# Reading a nanobody interface on a VRR-NUC protein

A tyrosine in a loop stands out among the aliphatic and charged side chains of this site. The target is a VRR-NUC domain-containing protein from Agathobacter rectalis, possibly just one domain of it, and the binder is a nanobody. Every structure and change in binding described here is predicted, not measured.

Target sequence: MQEKDIEKKLRIGIKGIGGLCLKWVSPGYTGVPDRMILLPGGIIRFAELKAPGKTERKRQIVVQRILRHMGFIVYNSVDSVDKVQHIVAECKEVIQHNE

Starting nanobody: QVQLVESGGGLVQAGDSLRLSCAASGRTSSSYNIGWFRQALGKEREFVAVIFKVDGITYYTDSVKGRFTISRDNAKNTVYLQMNSLKPEDTAVYYCARLIIANLLQLSRPDRYVYWGQGTQVTVSS

This is the structural model for those sequences.
């Protein structure tokens, strides 16, 4: 299974619950997560996709910590269909319980 | 539909260790984001720790960092709170609950948790 297969499953799953899973391109600021997950209710989360067996680089880990310190949920090392399924289910729940 | 049951509380002396368990059951067999709160007599429930399902990432309130460890056994659908170096100030009823939040600024808010367990008493004598 390749990273693009994982990306497609995440994107389709998030779209199926009313969200958008967009590629995050940040020129001039390295190490941002690959995906922005936008959910109904003004909710923003981030995801770092990885091919199976790959891990985040040091800069990516630093950026993930910065984003979490600001209060954003960041899904790191999204490297399997099982993890994608858990992410989509969790996002669906938060939409249903949003204030 | 999800049922949470705490166990493992008791009376211990300062410096002792104790491990609490939060068992989850229901129609869905998967574990969730599970957090622990505690409530001392005459005080509000306060956040202790949480473990996230997807990433296994943990967060702790400052007063327990380095002493408490939250962990998960997915096969048993159980979350544990290992409490080391216990102090009289840790005396409280400990509750587990399922966290549902939009962002990480909501970790300590009891109104972001559902399916509260019945609680288990931890008493730490000096």
């Amino acid at each position: 299974m390749q990273e693009k297969d994982i990306e497609k499953k995440l994107r389709i799953g998030i779209k199926g619950i009313g969200g958008l899973c967009l590629k995050w391109v940040s020129p001039g600021y390295t190490g941002v997560p690959d995906r922005m997950i936008l959910l109904p209710g003004g909710i923003i989360r981030f995801a770092e996709l990885k091919a199976p067996g790959k891990t985040e680089r040091k800069r990516q880990i630093v950026v993930q910590r910065i984003l979490r310190h600001m209060g954003f949920i960041v899904y790191n090392s999204v490297d399997s269909v099982d993890k994608v399924q858990h992410i989509v289910a969790e996002c669906k729940e938060v939409i249903q319980h949003n204030e | 539909q999800v049922q949470l049951v705490e166990s493992g509380g008791g009376l211990v002396q300062a410096g002792d260790s104790l491990r609490l368990s939060c068992a989850a059951s229901g129609r869905t067999s998967s574990s969730y984001n599970i957090g622990w709160f505690r409530q001392a007599l005459g005080k509000e429930r306060e956040f202790v720790a949480v473990i996230f399902k997807v990433d296994g990432i943990t967060y702790y309130t400052d007063s327990v960092k380095g002493r408490f460890t939250i962990s998960r056994d997915n096969a048993k659908n159980t979350v544990y709170l290992q409490m080391n170096s216990l102090k009289p100030e840790d005396t409280a009823v400990y509750y587990c609950a399922r966290l549902i939040i939009a962002n990480l600024l909501q970790l300590s808010r009891p109104d972001r948790y559902v399916y509260w367990g019945q609680g288990t008493q931890v008493t730490v004598s000096s």

Numbering runs sequentially along each chain rather than following an antibody scheme. All mutations are in the nanobody's binding loops, CDR1 to CDR3. Each mutant is built on and compared with the running best, initially the starting design, and its mutations are kept only if it does better.

## p.Tyr59His

What happens when histidine replaces Tyr59 in CDR2?

Result: The mutant underperforms badly in silico, and no reliable bound arrangement emerges. Tyr59 only grazes target Arg68, so its contacts do not explain so large a loss.

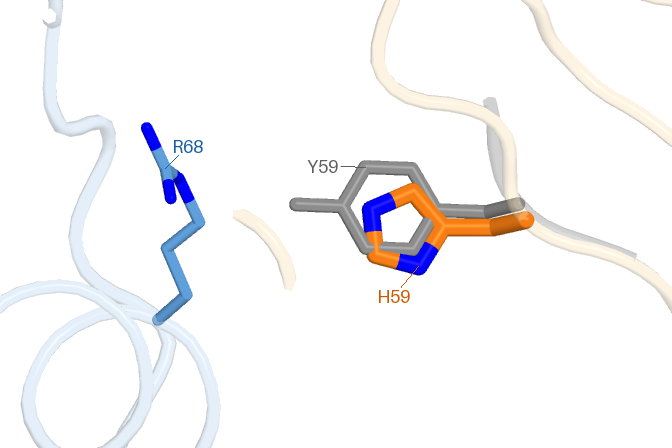
p.Tyr59His beside Arg68, with the old side chain gray, the new one orange and target residues blue. The close-ups each come from a single predicted structure, whose polar contacts are dashed; the text counts only contacts that most of the models share.

## p.Ala102Leu

How does a larger side chain fare at CDR3 position 102?

Result: Predicted binding is reduced. Alanine rests against target Ile43, while leucine also reaches Val94 and Asn98. The longer side chain may fit awkwardly in this loop as it stands.

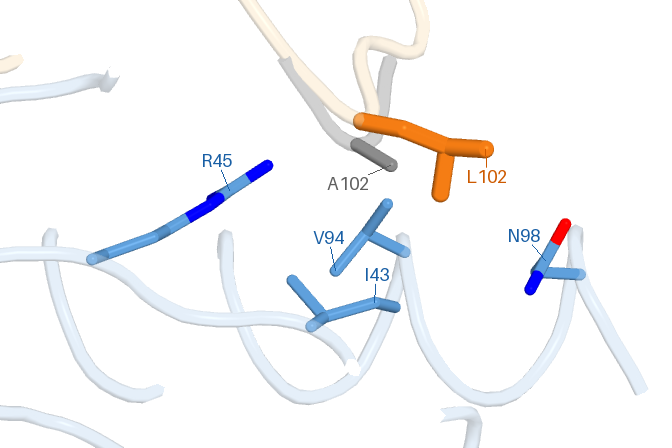
p.Ala102Leu with target Ile43, Arg45, Val94 and Asn98.

## p.Leu104Phe

What does an aromatic ring do in place of CDR3 Leu104?

Result: The calculation strongly disfavors it and cannot place the nanobody with confidence. Leucine nestles against target Arg68, Gly71, Phe72 and Ile73, making a backbone-to-backbone hydrogen bond with Gly71. A broad, rigid ring probably suits that surface poorly.

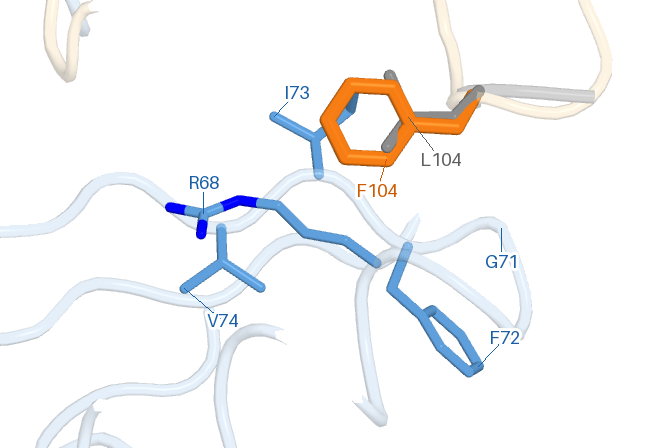
p.Leu104Phe with target Arg68, Gly71, Phe72 and Ile73.

## p.Ile57Gly

What follows from removing the side chain of CDR2 Ile57?

Result: The modelled interaction gets weaker. Isoleucine leans on target Arg68, whereas glycine makes no lasting contact, and nanobody Val54 also loses target Lys83. With nothing replacing these contacts, CDR2 may sit more loosely.

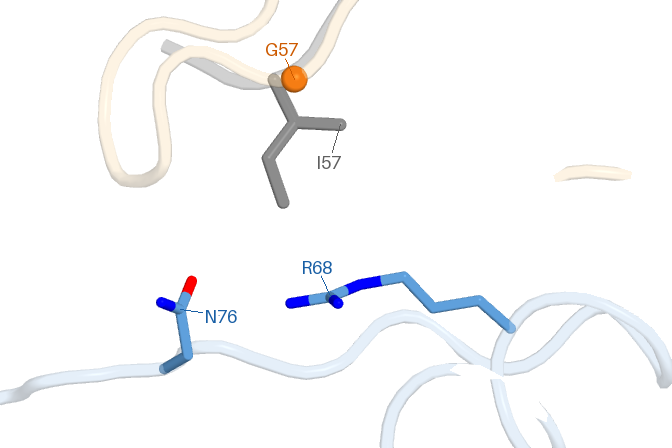
p.Ile57Gly with target Arg68 and Asn76.

## p.Val54Ile, p.Ile101Pro, p.Ala102Leu and p.Asp111Ser

How do one CDR2 mutation and three in CDR3 act together?

Result: Predicted binding is improved, and this mutant becomes the running best. Ile54 retains valine's contacts with target Tyr75, Lys83, His86 and Ile87 and adds Glu90. Pro101 keeps the backbone hydrogen bond to target Arg45 and the contact with Ile73, adding Glu90 and Val94. Leu102 stays against Ile43 and gains its own backbone bond to Arg45. Neither residue at 111 engages the target consistently.

No single mutation can take the credit. Leu102 is disfavored alone, so its new neighbors may accommodate it or outweigh its cost.

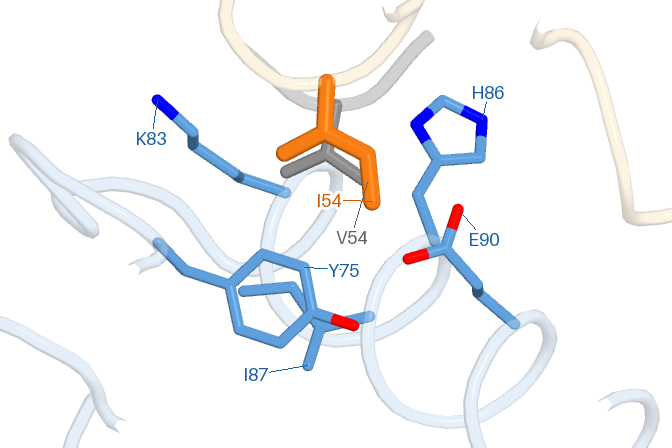
p.Val54Ile with target Tyr75, Lys83, His86, Ile87 and Glu90.

## p.Ile57Tyr

How does tyrosine compare with isoleucine at CDR2 position 57?

Result: Predicted binding is essentially unchanged, so Ile57 stays. Tyrosine gives up the contact with target Arg68, and nanobody Leu102 leaves target Ile43. However, nanobody Asp55 forms a salt bridge with Arg68, which may compensate.

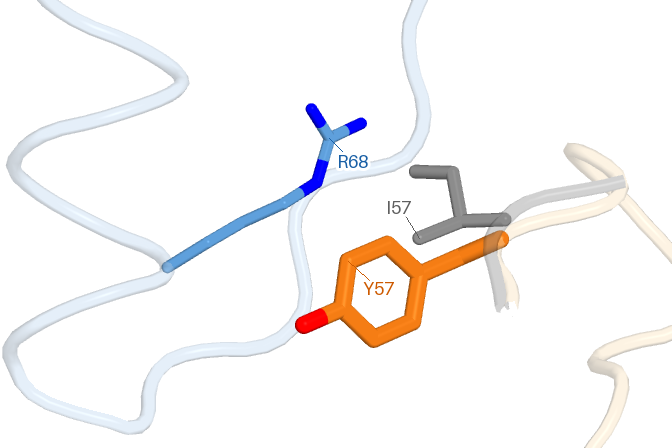
p.Ile57Tyr beside target Arg68.

## p.Ser29Gly, p.Leu102Met, p.Asn103Gln and p.Val114Ile

What comes of glycine in CDR1 plus three conservative CDR3 mutations?

Result: This mutant underperforms in silico. Met102 keeps leucine's contacts with target Ile43 and Arg45 and extends to Val94 and Asn98. Gln103, like asparagine, only brushes target Gly71 and Ile73. Ile114 loses a faint contact with target His97, and position 29 remains unengaged. The reach of Met102 recalls the lone p.Ala102Leu mutant, but the cause is not isolated.

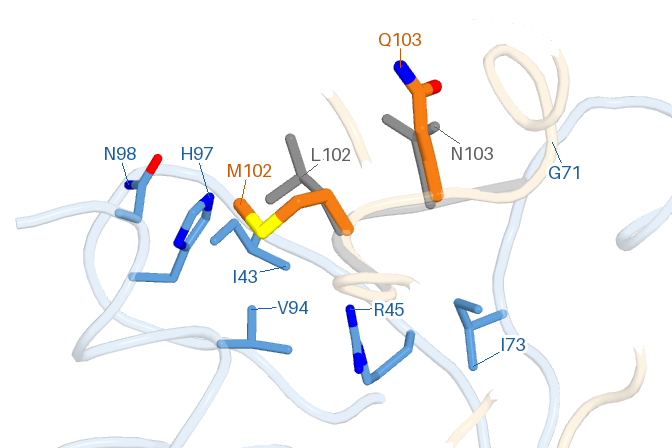
p.Leu102Met and p.Asn103Gln with target Ile43, Arg45, Gly71, Ile73, Val94 and Asn98.

## p.Ser29Leu, p.Ser30Arg, p.Ile100Val and p.Asn103His

What happens when two CDR1 serines grow and two CDR3 residues change?

Result: The set is predicted to be highly damaging, with no dependable model of the complex. Of the replaced residues, only Ile100 sits firmly on the target, at Glu93, Val94 and His97. Shortening it is a plausible cause, though the other mutations may contribute.

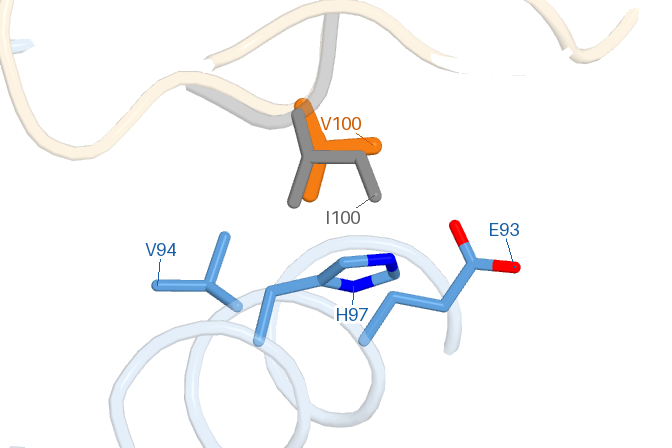
p.Ile100Val with target Glu93, Val94 and His97.

## p.Asp55Gly

What is the effect of exchanging CDR2 Asp55 for glycine?

Result: The modelled interaction gets stronger, and Gly55 joins the running best. Aspartate's salt bridge with target Lys83 gives way to a light touch on Asn76. Nanobody Phe52 gains target Ile73, while nanobody Ile54 loses Ile87 and Glu90. Exposed salt bridges often contribute little, and glycine's flexibility may let the loop settle better.

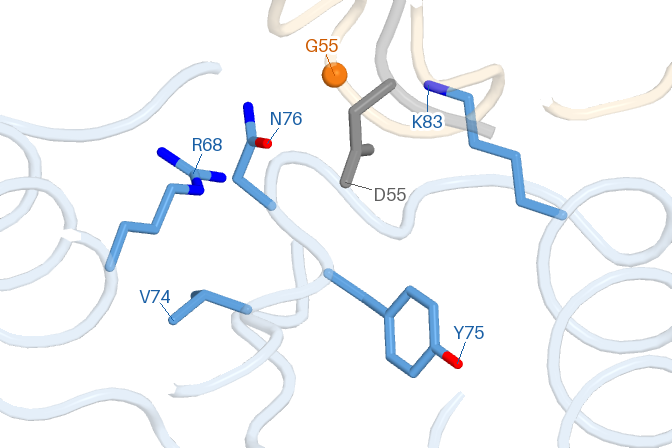
p.Asp55Gly with target Arg68, Tyr75, Asn76 and Lys83.

## p.Ile100His

How does histidine fare at CDR3 position 100?

Result: Predicted binding is sharply reduced, and the docking becomes uncertain. Isoleucine lies along a target helix at Glu93, Val94 and His97. A flat, polar ring is probably a poor substitute for its branched hydrocarbon.

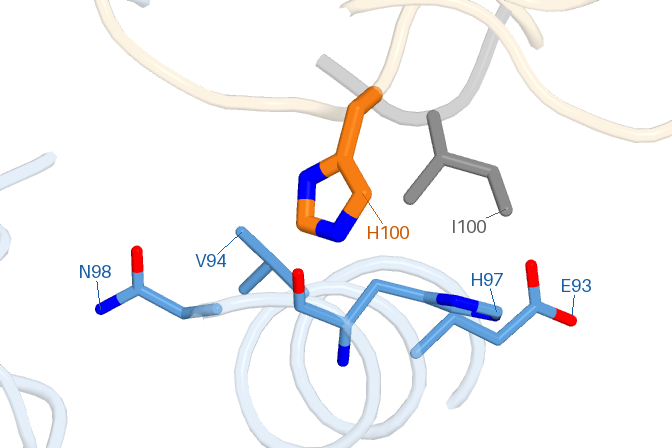
p.Ile100His with target Glu93, Val94, His97 and Asn98.

## p.Ile54Leu, p.Tyr59Trp, p.Ile100Tyr and p.Ser111Leu

What do paired mutations in CDR2 and CDR3 produce?

Result: The mutant underperforms by a wide margin in silico and yields no trustworthy complex. In the running best, Ile54 meets target Tyr75, Lys83 and His86, Tyr59 skims Arg68, Ile100 covers Glu93, Val94 and His97, and the Ser111 backbone bonds to His97. Positions 59 and 100 are each sensitive when mutated alone, so blame cannot be assigned.

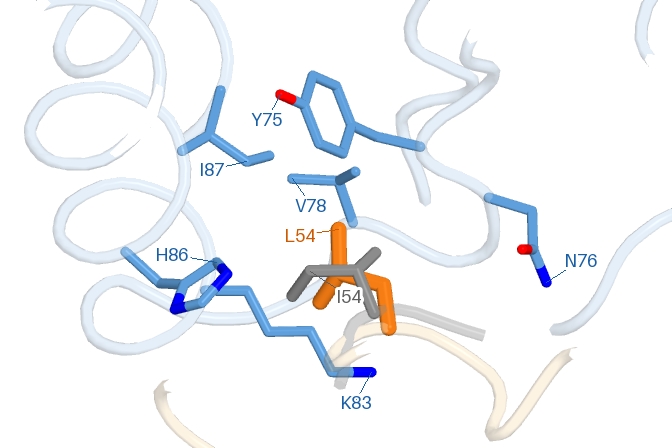
p.Ile54Leu laid onto the earlier design's pose, with target Tyr75, Lys83, His86 and Ile87.

## p.Pro101Arg

What happens when arginine replaces Pro101 in CDR3?

Result: It is strongly disfavored by the calculation, which finds no convincing binding mode. Proline touches target Ile73 and Glu90 while its backbone bonds to Arg45. Arginine might pair with Glu90, but its length and a positive charge near Arg45 probably count against it.

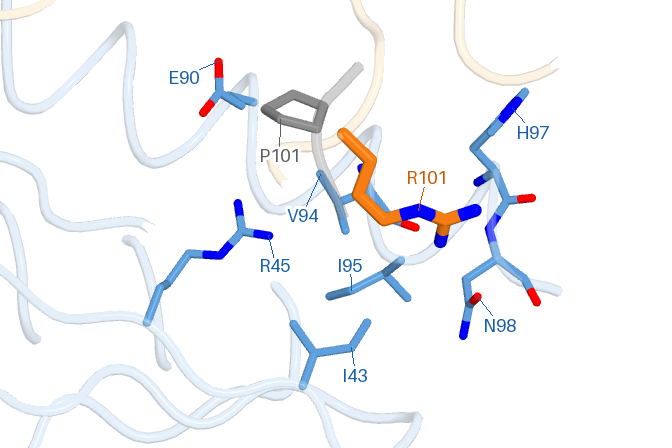
p.Pro101Arg laid onto the earlier design's pose, with target Ile43, Arg45, Glu90 and Val94.

## p.Leu104Arg

How does a long, charged side chain behave at CDR3 position 104?

Result: The modelled interaction gets much weaker. Arginine preserves leucine's contacts with target Arg68, Gly71 and Phe72, including the backbone bond, but loses Ile73. Repulsion from Arg68 may add to the cost. Taken with the phenylalanine mutant, this suggests that both shape and hydrophobicity matter here.

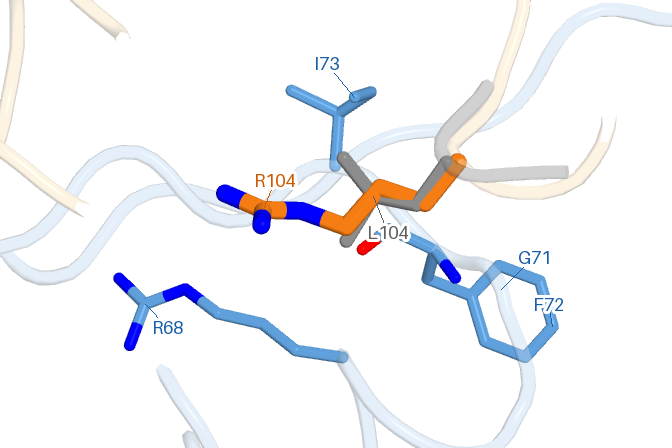
p.Leu104Arg with target Arg68, Gly71, Phe72 and Ile73.

## p.Phe52Glu

What does glutamate do in place of CDR2 Phe52?

Result: This mutation is predicted to be very damaging. The contact with target Ile73 disappears, as does the backbone bond from nanobody Ser111 to target His97, although nanobody Ile54 regains Ile87. A carboxylate is probably unable to shield a hydrophobic residue as the ring does.

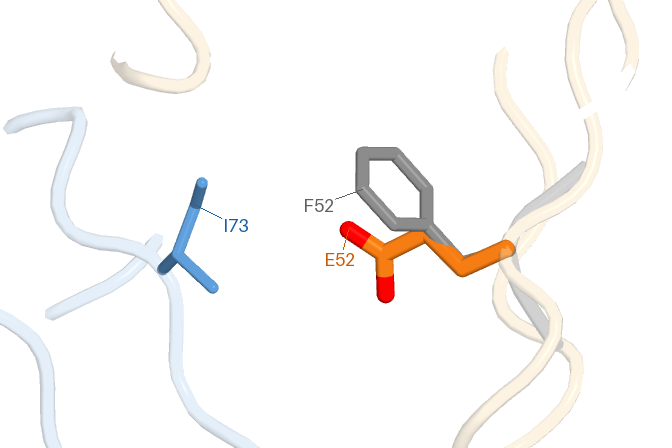
p.Phe52Glu beside target Ile73.

## p.Lys53Trp

How does tryptophan compare with lysine at CDR2 position 53?

Result: The mutant outperforms the running best in silico and takes its place. Lysine contacts only target His86, while tryptophan spreads across Asp82, Lys83 and His86, and nanobody Ile54 recovers Ile87. The broad ring likely covers this helix better, and it removes a positive charge near Lys83.

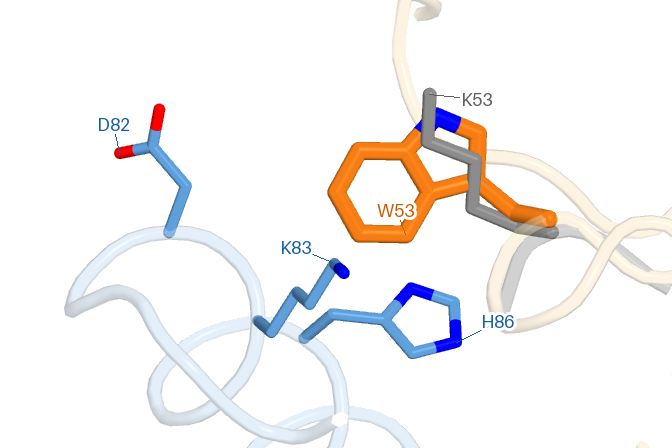
p.Lys53Trp with target Asp82, Lys83 and His86.

## p.Ile100Phe

What follows when phenylalanine occupies CDR3 position 100?

Result: Predicted binding is reduced. The ring keeps target Glu93, Val94 and His97, and nanobody Ser31 comes to rest on target His86. Yet nanobody Asn33 loses its hydrogen bond to target Glu90, Phe52 loses Ile73, and Trp53 loses Asp82. The extra bulk may shift the whole nanobody.

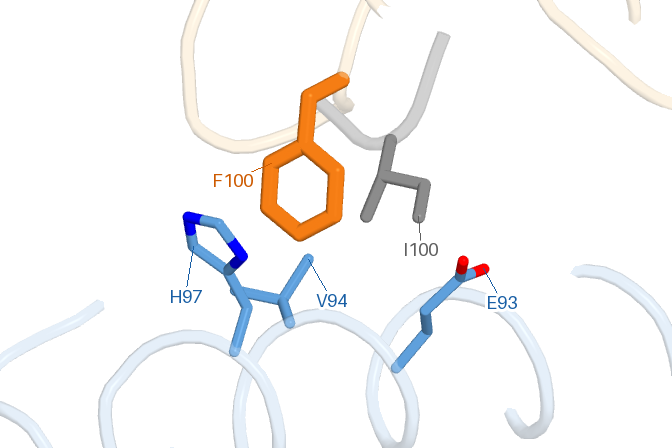
p.Ile100Phe with target Glu93, Val94 and His97.

## p.Ile54Glu, p.Ile57Glu, p.Tyr59Thr and p.Ser111Asp

What comes of two glutamates and a threonine in CDR2, plus aspartate in CDR3?

Result: The calculation heavily disfavors the combination. Glu54 keeps target Tyr75, forms a salt bridge with Lys83 and bonds to the Asn76 backbone, but abandons His86 and Ile87. Positions 57 and 59 lose target Arg68, while Asp111 retains the backbone bond to His97.

Elsewhere, nanobody Trp53 trades target Asp82 for Tyr75 and Ile87, Ser31 leans on His86, and Phe52 leaves Ile73. The new polar bonds apparently fail to repay the lost hydrophobic contacts, though no mutation is isolated.

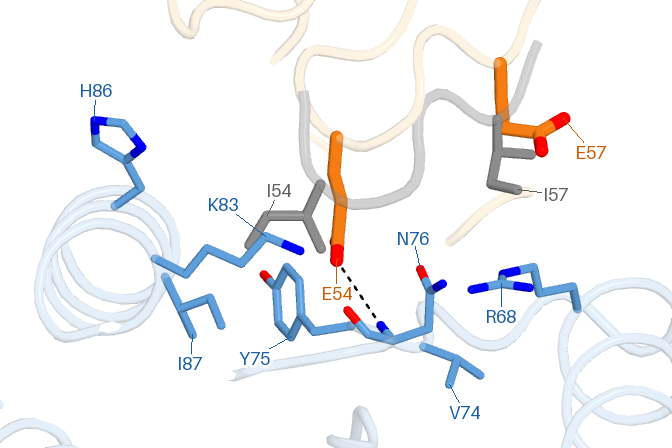
p.Ile54Glu and p.Ile57Glu with target Arg68, Tyr75, Asn76, Lys83, His86 and Ile87.

## What this target wants

The best design overall carries p.Lys53Trp, p.Val54Ile, p.Asp55Gly, p.Ile101Pro, p.Ala102Leu and p.Asp111Ser. Its interface is modelled with confidence, and its predicted binding is greatly improved over the start.

Final nanobody: QVQLVESGGGLVQAGDSLRLSCAASGRTSSSYNIGWFRQALGKEREFVAVIFWIGGITYYTDSVKGRFTISRDNAKNTVYLQMNSLKPEDTAVYYCARLIPLNLLQLSRPSRYVYWGQGTQVTVSS

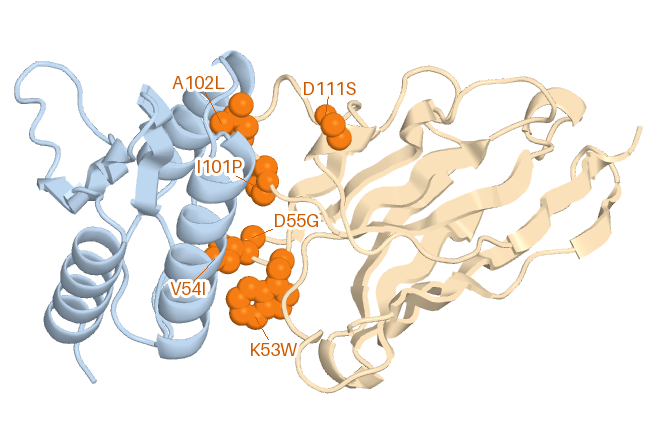
The final complex, with the target pale blue, the nanobody pale orange and side chains that differ from the start as orange spheres.

In CDR2, the predictions favor largely hydrophobic coverage: Phe52 on target Ile73, Trp53 across Asp82, Lys83 and His86, and Ile54 against Tyr75 and Ile87. They prefer glycine to aspartate at 55, and support keeping Ile57 and Tyr59 near target Arg68.

In CDR3, they favor well-fitted aliphatic side chains, above all Ile100 on target Glu93, Val94 and His97, and Leu104 on the stretch from Arg68 to Ile73. Pro101 and Leu102, both backbone-bonded to target Arg45, are favored as part of a set. The modelled interface also retains hydrogen bonds from nanobody Asn33 to target Glu90 and from the backbones of Ser31, Leu104 and Ser111, along with a salt bridge from nanobody Arg98 to target Glu93.

The calculation disfavors rings at 100 and 104, charge at 52, 101 and 104, and glycine at 57. Although the site is rich in charged residues, the predictions reward close-fitting nonpolar surface more than added salt bridges.